A tyrosine stood out from the binding site of the 8 kDa dynein light chain of the Chlamydomonas reinhardtii flagellar outer arm, its ring projecting from a strand whose backbone was free to pair with a partner. This light chain was the target of a 65-residue minibinder. All structures here were computed, and each outcome was inferred from a model's assessment of the interface rather than measured.

Target sequence: MASGSSKAVIKNADMSEEMQADAVDCATQALEKYNIEKDIAAYIKKEFDRKHNPTWHCIVGRNFGSYVTHETKHFIYFYLGQVAILLFKSG

Starting binder: MIFYFDDFYIYVDDDEAKVAGYDGEVLYRVEDPEHVIIARSKDEVVLLVKDKNGDEYVFELPLKQ

Computed backbone of the complex, before any changes:
Amino acid sequence: MASGSSKAVIKNADMSEEMQADAVDCATQALEKYNIEKDIAAYIKKEFDRKHNPTWHCIVGRNFGSYVTHETKHFIYFYLGQVAILLFKSG
Amino acid sequence: MIFYFDDFYIYVDDDEAKVAGYDGEVLYRVEDPEHVIIARSKDEVVLLVKDKNGDEYVFELPLKQ
């Protein structure tokens, strides 16, 4: 049985399975607390900087394009419900 | 808009997203892109495209060391 109200779909990841799960859990918590995409992104970035060392970057939206450079094993792009989340470490 | 790499380039506009060699050969092409993400790491570039029909494409493009 799936838990939570939003379905997580990982589209692409260069990231350990444990860290991927943490990204999904962190994003789930962010969506429960905030409604504005920039606040959701800020929450996820701050939690990942704290747990997994700086410097993380997060983009949250329904329709965006981006060019990013990331450290190996530190990139995930996933949907949580209808919201796309890009989370990666650079620096 | 064009993104240049050592062995290929990525071209994106409202009508297409494509990966092409400098000899002019088109390696991959997606029509009517809506969302385009270019993710570069040390060893590869991943091109993630969602077209206006909702179809999704992932291209993993090795980078020369």

That tyrosine, Tyr67, met Phe3, Phe5 and Ile38 of the starting binder. The binder's fifth strand paired with the target through backbone hydrogen bonds from Val36, Ile38 and Arg40 to target Ser66, Val68 and His70. Binder Ile37 rested against target Phe64 and Tyr77, and Ala39 against target Phe75. Farther across the sheet, binder Leu48 touched target Asn12 and Tyr77, while Glu56 formed a salt bridge with target Lys11.

Each mutant was made from, and compared with, the best design so far, called the reference.

## Mutant 1: Strands 1 and 5

With F3Y/H35Q/R40K, the modelled interface improved greatly. Binder Tyr3 lay against target Tyr67 as the phenylalanine had, and Lys40 preserved the arginine's backbone pairing. Gln35 kept the histidine's contact with target Asn63 and added a hydrogen bond to the backbone of Arg62. A flexible amide may have suited this loop better than a ring, although no edit was tested alone here. All three were carried into the new reference.

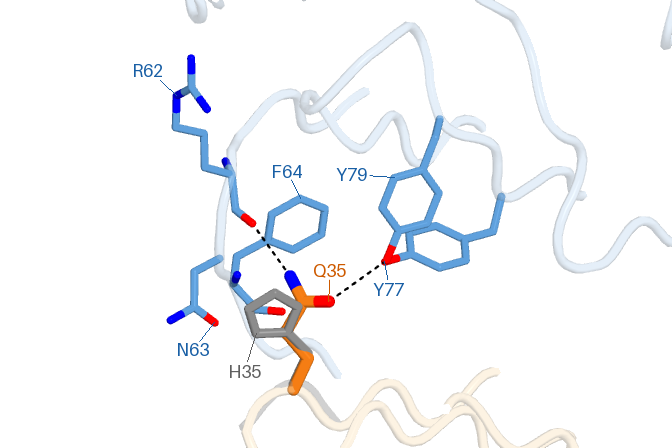
H35Q beside target Arg62, Asn63 and Phe64, with the old side chain gray, the new one orange and target residues blue. In every panel, a dashed line is a polar contact in that particular model; the discussion ignores those that don't recur across predictions.

## Mutant 2: Position 40

The reversion K40R left the modelled interface essentially unchanged. Either residue bonded to target Val68 and His70 through its backbone, so the choice between these long, positive side chains seemed unimportant. The earlier gain therefore probably arose at position 3, position 35 or both. Lys40 stayed.

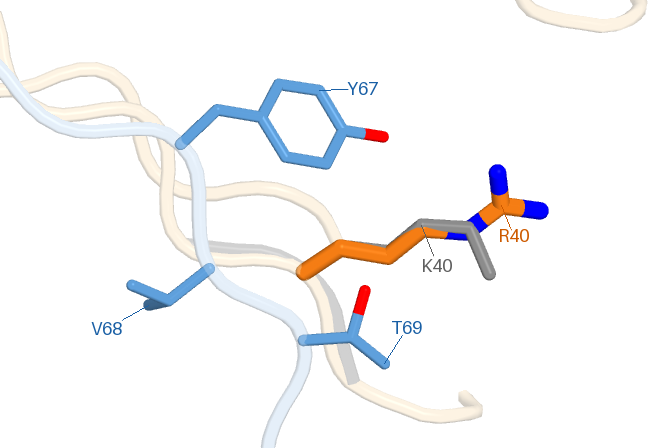
K40R alongside target Tyr67, Val68 and Thr69.

## Mutant 3: Strands 6 and 7

V46T/L48M/E56D made the modelled interface deteriorate. Binder Thr46, like the valine, only grazed target Asn12. Met48 reached beyond Asn12 to target Phe75 and Tyr77, while the shorter Asp56 kept the salt bridge to target Lys11 but lost its packing there. Methionine's flexibility or aspartate's shorter reach may have outweighed the added contacts. The edits were dropped.

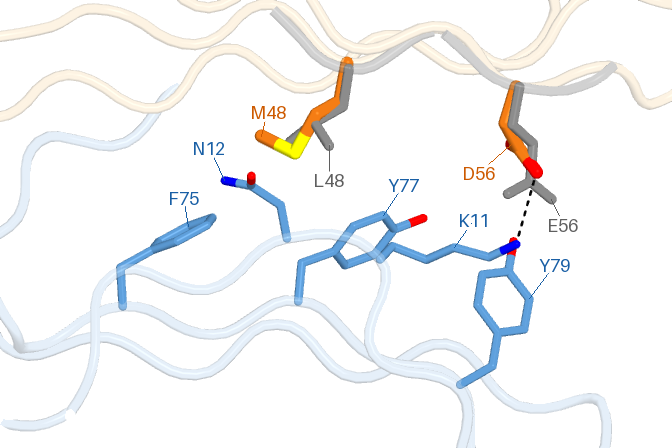
L48M/E56D among target Lys11, Asn12, Phe75, Tyr77 and Tyr79.

## Mutant 4: Positions 5 and 40

After F5I/K40Q, the modelled interface deteriorated, and the reference stood. Binder Phe5 had leaned on target Tyr67, whereas Ile5 scarcely reached it. Gln40 maintained the backbone pairing and gained a hydrogen bond to the same tyrosine. The lost contact between aromatic rings was a plausible cost, though it could not be separated from the removal of lysine's charge.

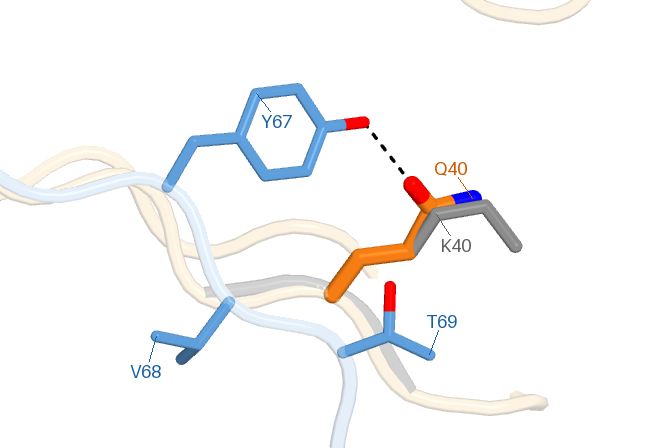
K40Q next to target Tyr67, Val68 and Thr69.

## Mutant 5: Position 46

Under V46T alone, the modelled interface held steady. Valine and the similarly shaped threonine both sat at the fringe of target Asn12, where a hydroxyl apparently had little to offer. This pointed to L48M, E56D or their combination as the trouble in mutant 3. Val46 was retained.

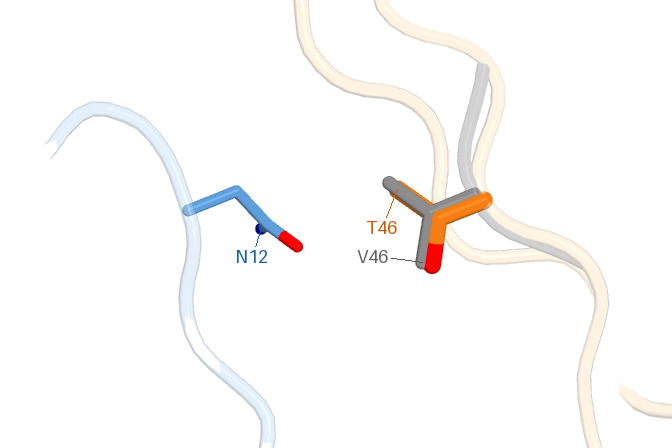
V46T near target Asn12.

## Mutant 6: Position 34

E34N made no appreciable difference to the modelled interface and was not kept. At this end of the binder's fifth strand, both side chains merely brushed target Asn63. Elsewhere, binder Glu60 gained a hydrogen bond to target Asn12 while binder Glu44 approached the likewise negative target Asp14, shifts that may have offset each other.

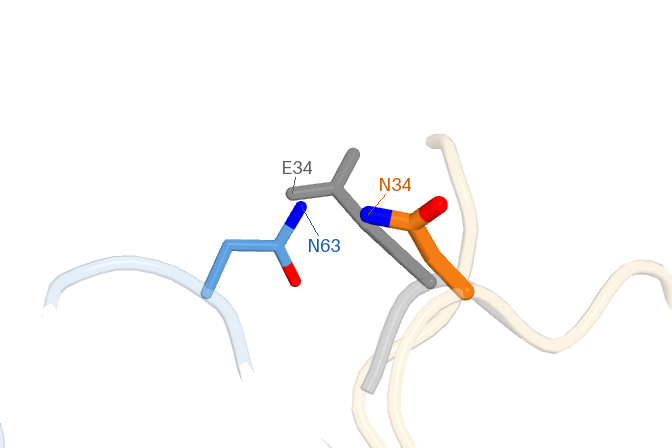
E34N beside target Asn63.

## Mutant 7: Positions 38 and 56

I38W/E56W caused the modelled interface to deteriorate sharply. Binder Ile38 had occupied the middle of the paired strand, against target Tyr67, and Glu56 had complemented target Lys11. The mutant could not be placed reliably, so its contacts were unknown. A bulky indole may have crowded the pairing, and the salt bridge was no longer possible, but neither effect was isolated. Both edits were discarded.

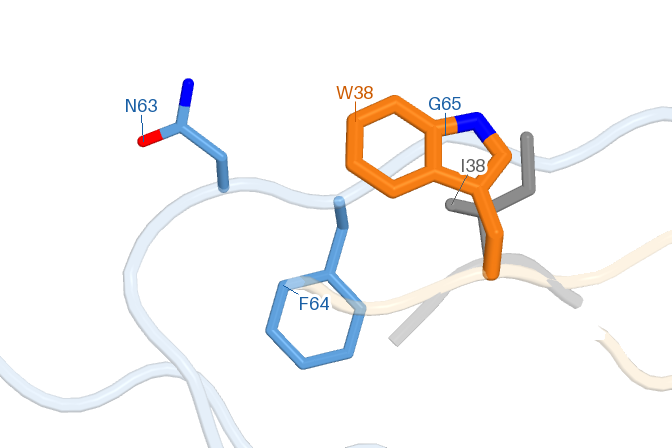
I38W with target Asn63, Phe64 and Gly65, the old binder superimposed on the new pose.

## Mutant 8: Positions 36 and 39

With V36Q/A39V, the modelled interface deteriorated severely, leaving no trustworthy arrangement of the chains. In the reference, which was retained, binder Val36 paired with target Ser66 and Ala39 set its methyl against target Phe75. A branched valine might not have fitted beside that ring without prying the strands apart, although Gln36 could also have been responsible.

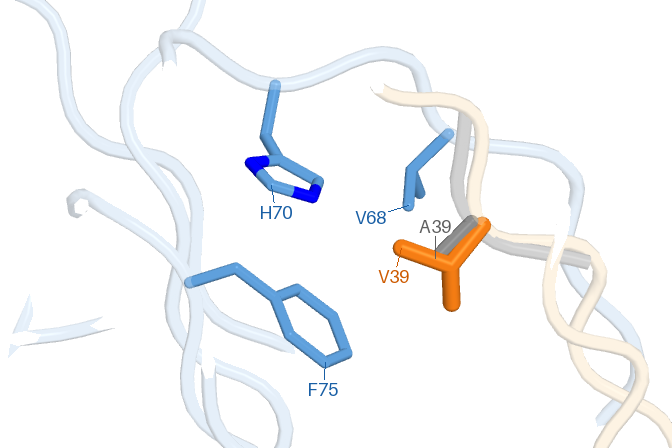
A39V among target Val68, His70 and Phe75.

## Mutant 9: Positions 36 and 41

V36S/S41Q brought a large deterioration of the modelled interface and was set aside. The edits flanked the paired segment, where binder Val36 had bonded to target Ser66 and the loop residue Ser41 had nestled against target His70. The new pose was too uncertain to show which end had suffered. Serine favors strands less than valine does, while glutamine needs more room than serine, so either was suspect.

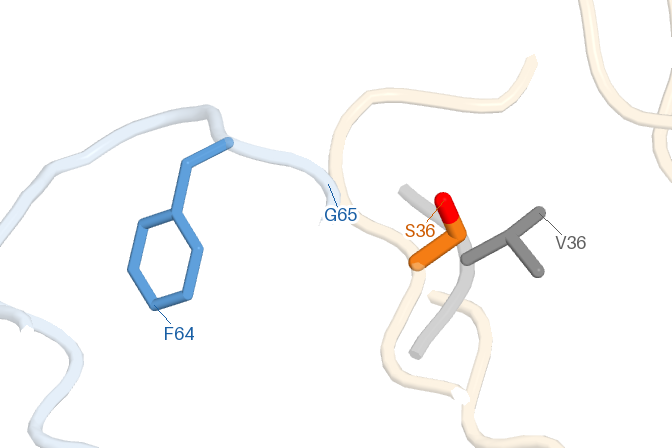
V36S near target Phe64 and Gly65.

## Mutant 10: Positions 36, 40 and 41

Following V36Y/K40L/S41R, the modelled interface deteriorated. Binder Tyr36 extended the backbone pairing to target Phe64 and covered Gly65, Leu40 met target Tyr67, and Arg41 hydrogen-bonded to target Asn12 and His70. Position 40, however, lost its backbone bond to His70. Intact pairing at that end may have mattered more than the additions, none of which was carried forward.

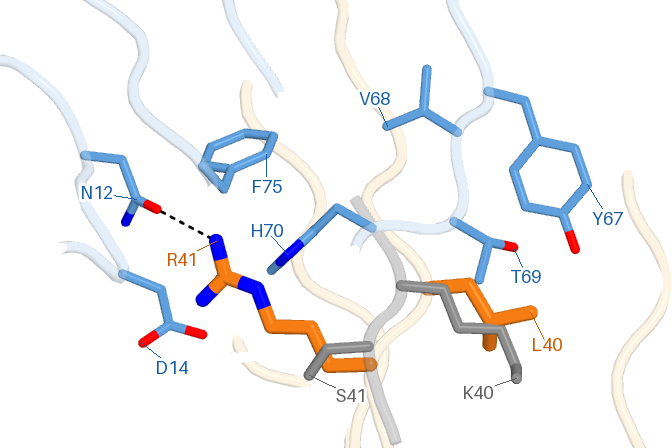
K40L/S41R with target Asn12, Tyr67, Val68 and His70.

## Mutant 11: Positions 41, 50 and 56

S41G/K50R/E56D left the modelled interface about level with the reference, which stayed in place. Binder Gly41 gave up most of the contact with target His70. Arg50 packed against and hydrogen-bonded to target Tyr79, which the lysine had hardly reached, but brought its positive charge near target Lys11. Asp56 kept both its packing and its salt bridge with Lys11, suggesting that aspartate was tolerable in some settings.

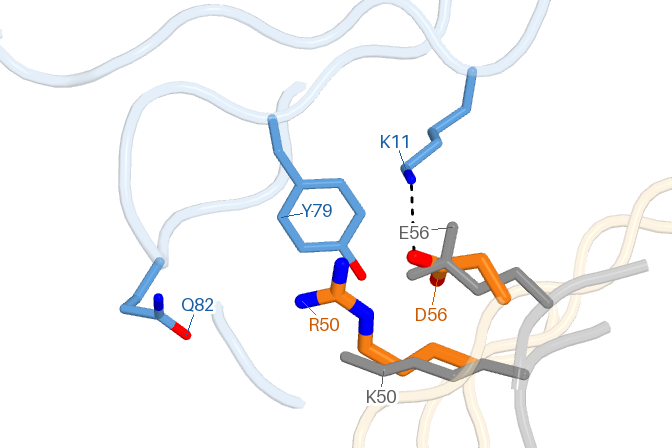
K50R/E56D beside target Lys11, Tyr79 and Gln82.

## Mutant 12: Positions 5 and 41

On introducing F5I/S41T, the modelled interface deteriorated drastically, and neither edit was kept. No dependable pose showed what replaced the contacts of binder Phe5 with target Tyr67 and binder Ser41 with target His70. F5I had accompanied a smaller loss in mutant 4, so threonine's extra methyl may have added strain near His70, unless Gln40 had cushioned that earlier mutant.

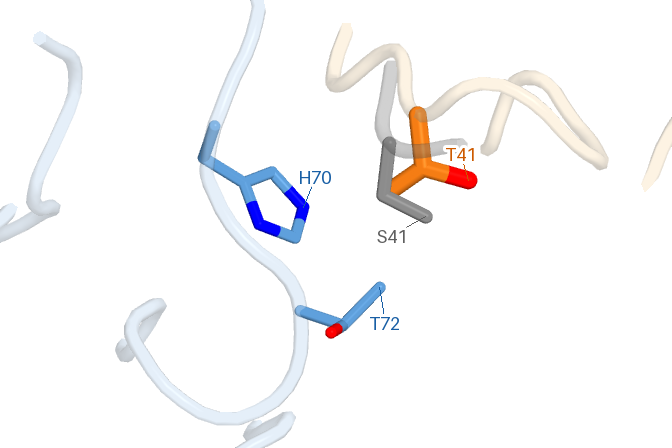
S41T next to target His70 and Thr72.

## Mutant 13: Positions 35 and 48

Q35N/L48I improved the modelled interface. The shorter binder Asn35 exchanged the bond to the target Arg62 backbone for one to Asn63, and lay against both Asn63 and Phe64. Binder position 48 moved its contact from polar target Asn12 to the ring of Tyr77, a likelier partner for a hydrocarbon side chain. Binder Glu34 also gained a hydrogen bond to Asn63, although Glu44 drew near target Asp14. Either edit could have supplied the benefit, and both entered the reference.

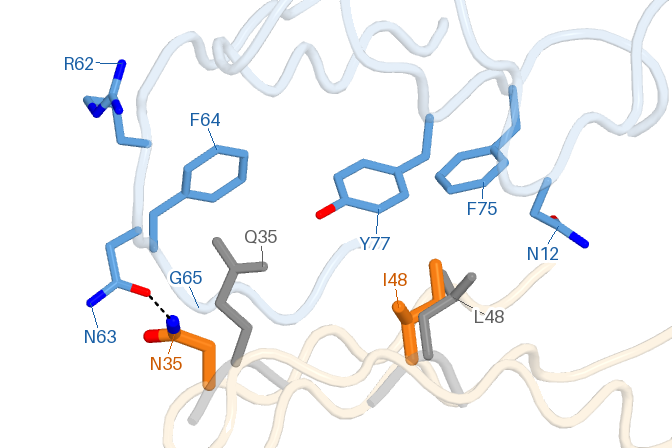
Q35N/L48I among target Asn12, Arg62, Asn63, Phe64 and Tyr77.

## Mutant 14: Position 36

With V36S on its own, the modelled interface improved, and this mutant became the reference. Serine made the same backbone bond to target Ser66 as valine had, so the contacts did not explain the gain. The result shifted suspicion for mutant 9 toward S41Q, though binder positions 35 and 48 had changed in the meantime.

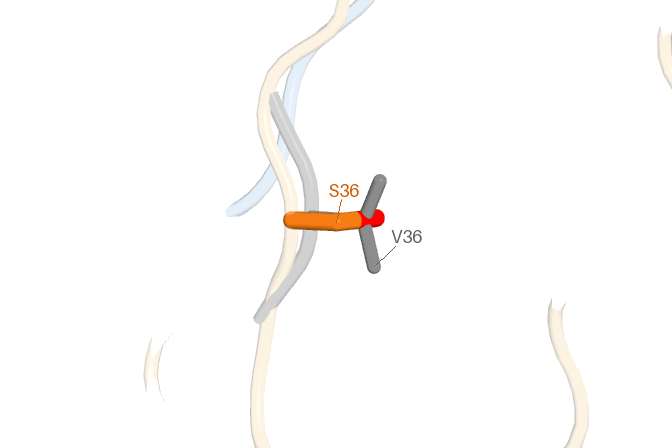
V36S, with no target residue near enough to be drawn.

## Mutant 15: Position 58

V58Q led the modelled interface to deteriorate. On the binder's seventh strand, Val58 had rested against target Asn12. Glutamine instead turned to target Lys11, touching it and bonding to its backbone, while binder Glu56 lost its packing on that lysine. The longer side chain may have competed with its neighbor, and a new bond from binder Lys50 to target Tyr79 did not compensate. Val58 remained.

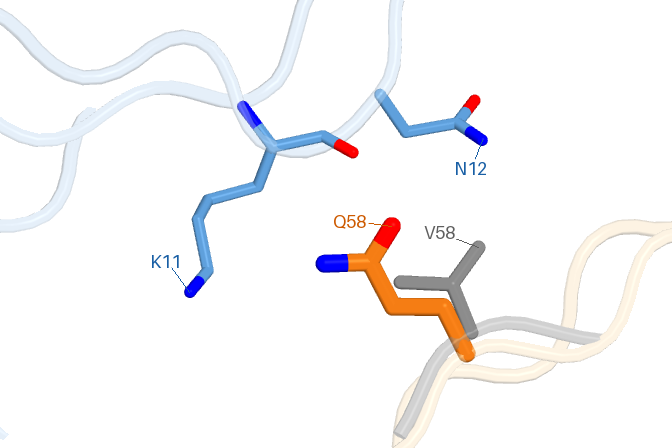
V58Q alongside target Lys11 and Asn12.

## Mutant 16: Positions 34, 35 and 41

Under E34D/N35P/S41G, the modelled interface deteriorated, leaving the reference as it was. Binder positions 34 and 35 both lost their hydrogen bonds to target Asn63, although Pro35 lay along Asn63, Phe64 and Gly65. Gly41 largely withdrew from target His70. Since glycine had been tolerated in mutant 11, the lost polar contacts or proline's constraint on the strand seemed likelier causes.

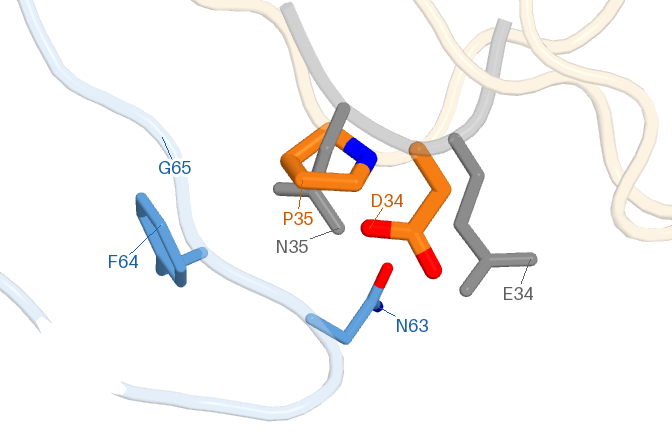
E34D/N35P beside target Asn63, Phe64 and Gly65.

## Mutant 17: Positions 37 and 56

After I37M/E56L, the modelled interface deteriorated steeply, and the edits were rejected. In the reference, binder Ile37 touched target Tyr77, while Glu56 lay against target Lys11 and hydrogen-bonded to Tyr77 and Tyr79. Leucine's side chain could not make those bonds, and methionine may have fitted less snugly than isoleucine. Without a credible pose, both explanations remained conjecture.

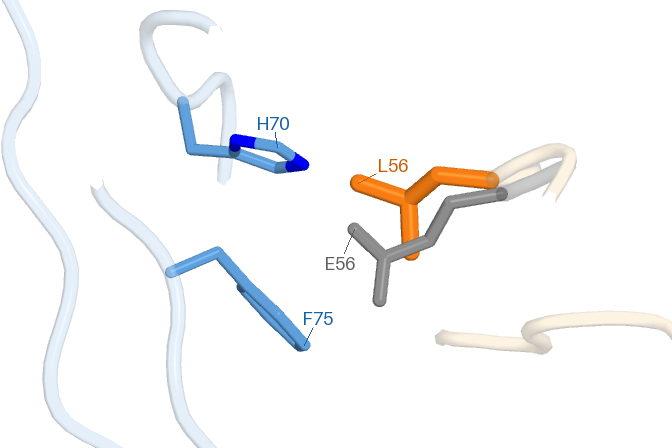
E56L with target His70 and Phe75, the old binder overlaid on the new pose.

## The resulting design

Mutant 14 was the best overall, with a modelled interface greatly improved over the start. It carried F3Y/H35N/V36S/R40K/L48I and had a confidently predicted pose.

Final binder: MIYYFDDFYIYVDDDEAKVAGYDGEVLYRVEDPENSIIAKSKDEVVLIVKDKNGDEYVFELPLKQ

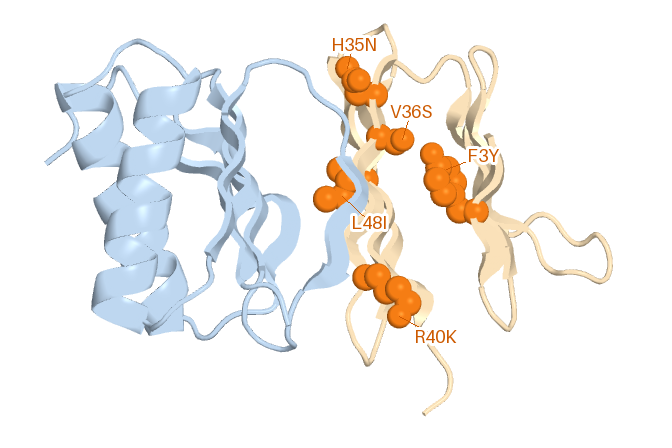
The whole final complex, with the target pale blue, the binder pale orange and side chains that differ from the start as orange spheres.

## What the target wanted

The predictions favored a binder strand whose positions 36, 38 and 40 paired with the backbone of target Ser66, Val68 and His70. Serine outperformed valine at 36, and lysine and arginine served equally at 40. Compact hydrophobic residues met the target's rings: Ile37 and Ile48 at Tyr77, Ile38 at Tyr67, and Ala39 at Phe75. Aromatics at binder positions 3 and 5 accompanied the best results, although only Tyr3 still packed against Tyr67 in the final model.

Around this core, the predictions favored an amide at binder position 35 facing the target's Asn63 loop, a small serine or glycine at 41 near target His70, an acidic residue at 56 near target Lys11, Tyr77 and Tyr79, and valine over glutamine at 58.

They disfavored mutants with larger residues at 38, 39 or 41, methionine at 37 or 48, proline at 35, isoleucine at 5, or a hydrophobic residue at 56. These warnings came from combined edits and so remained tentative for any single position. Added contacts alone were a poor guide, since several mutants gained them while the modelled interface deteriorated.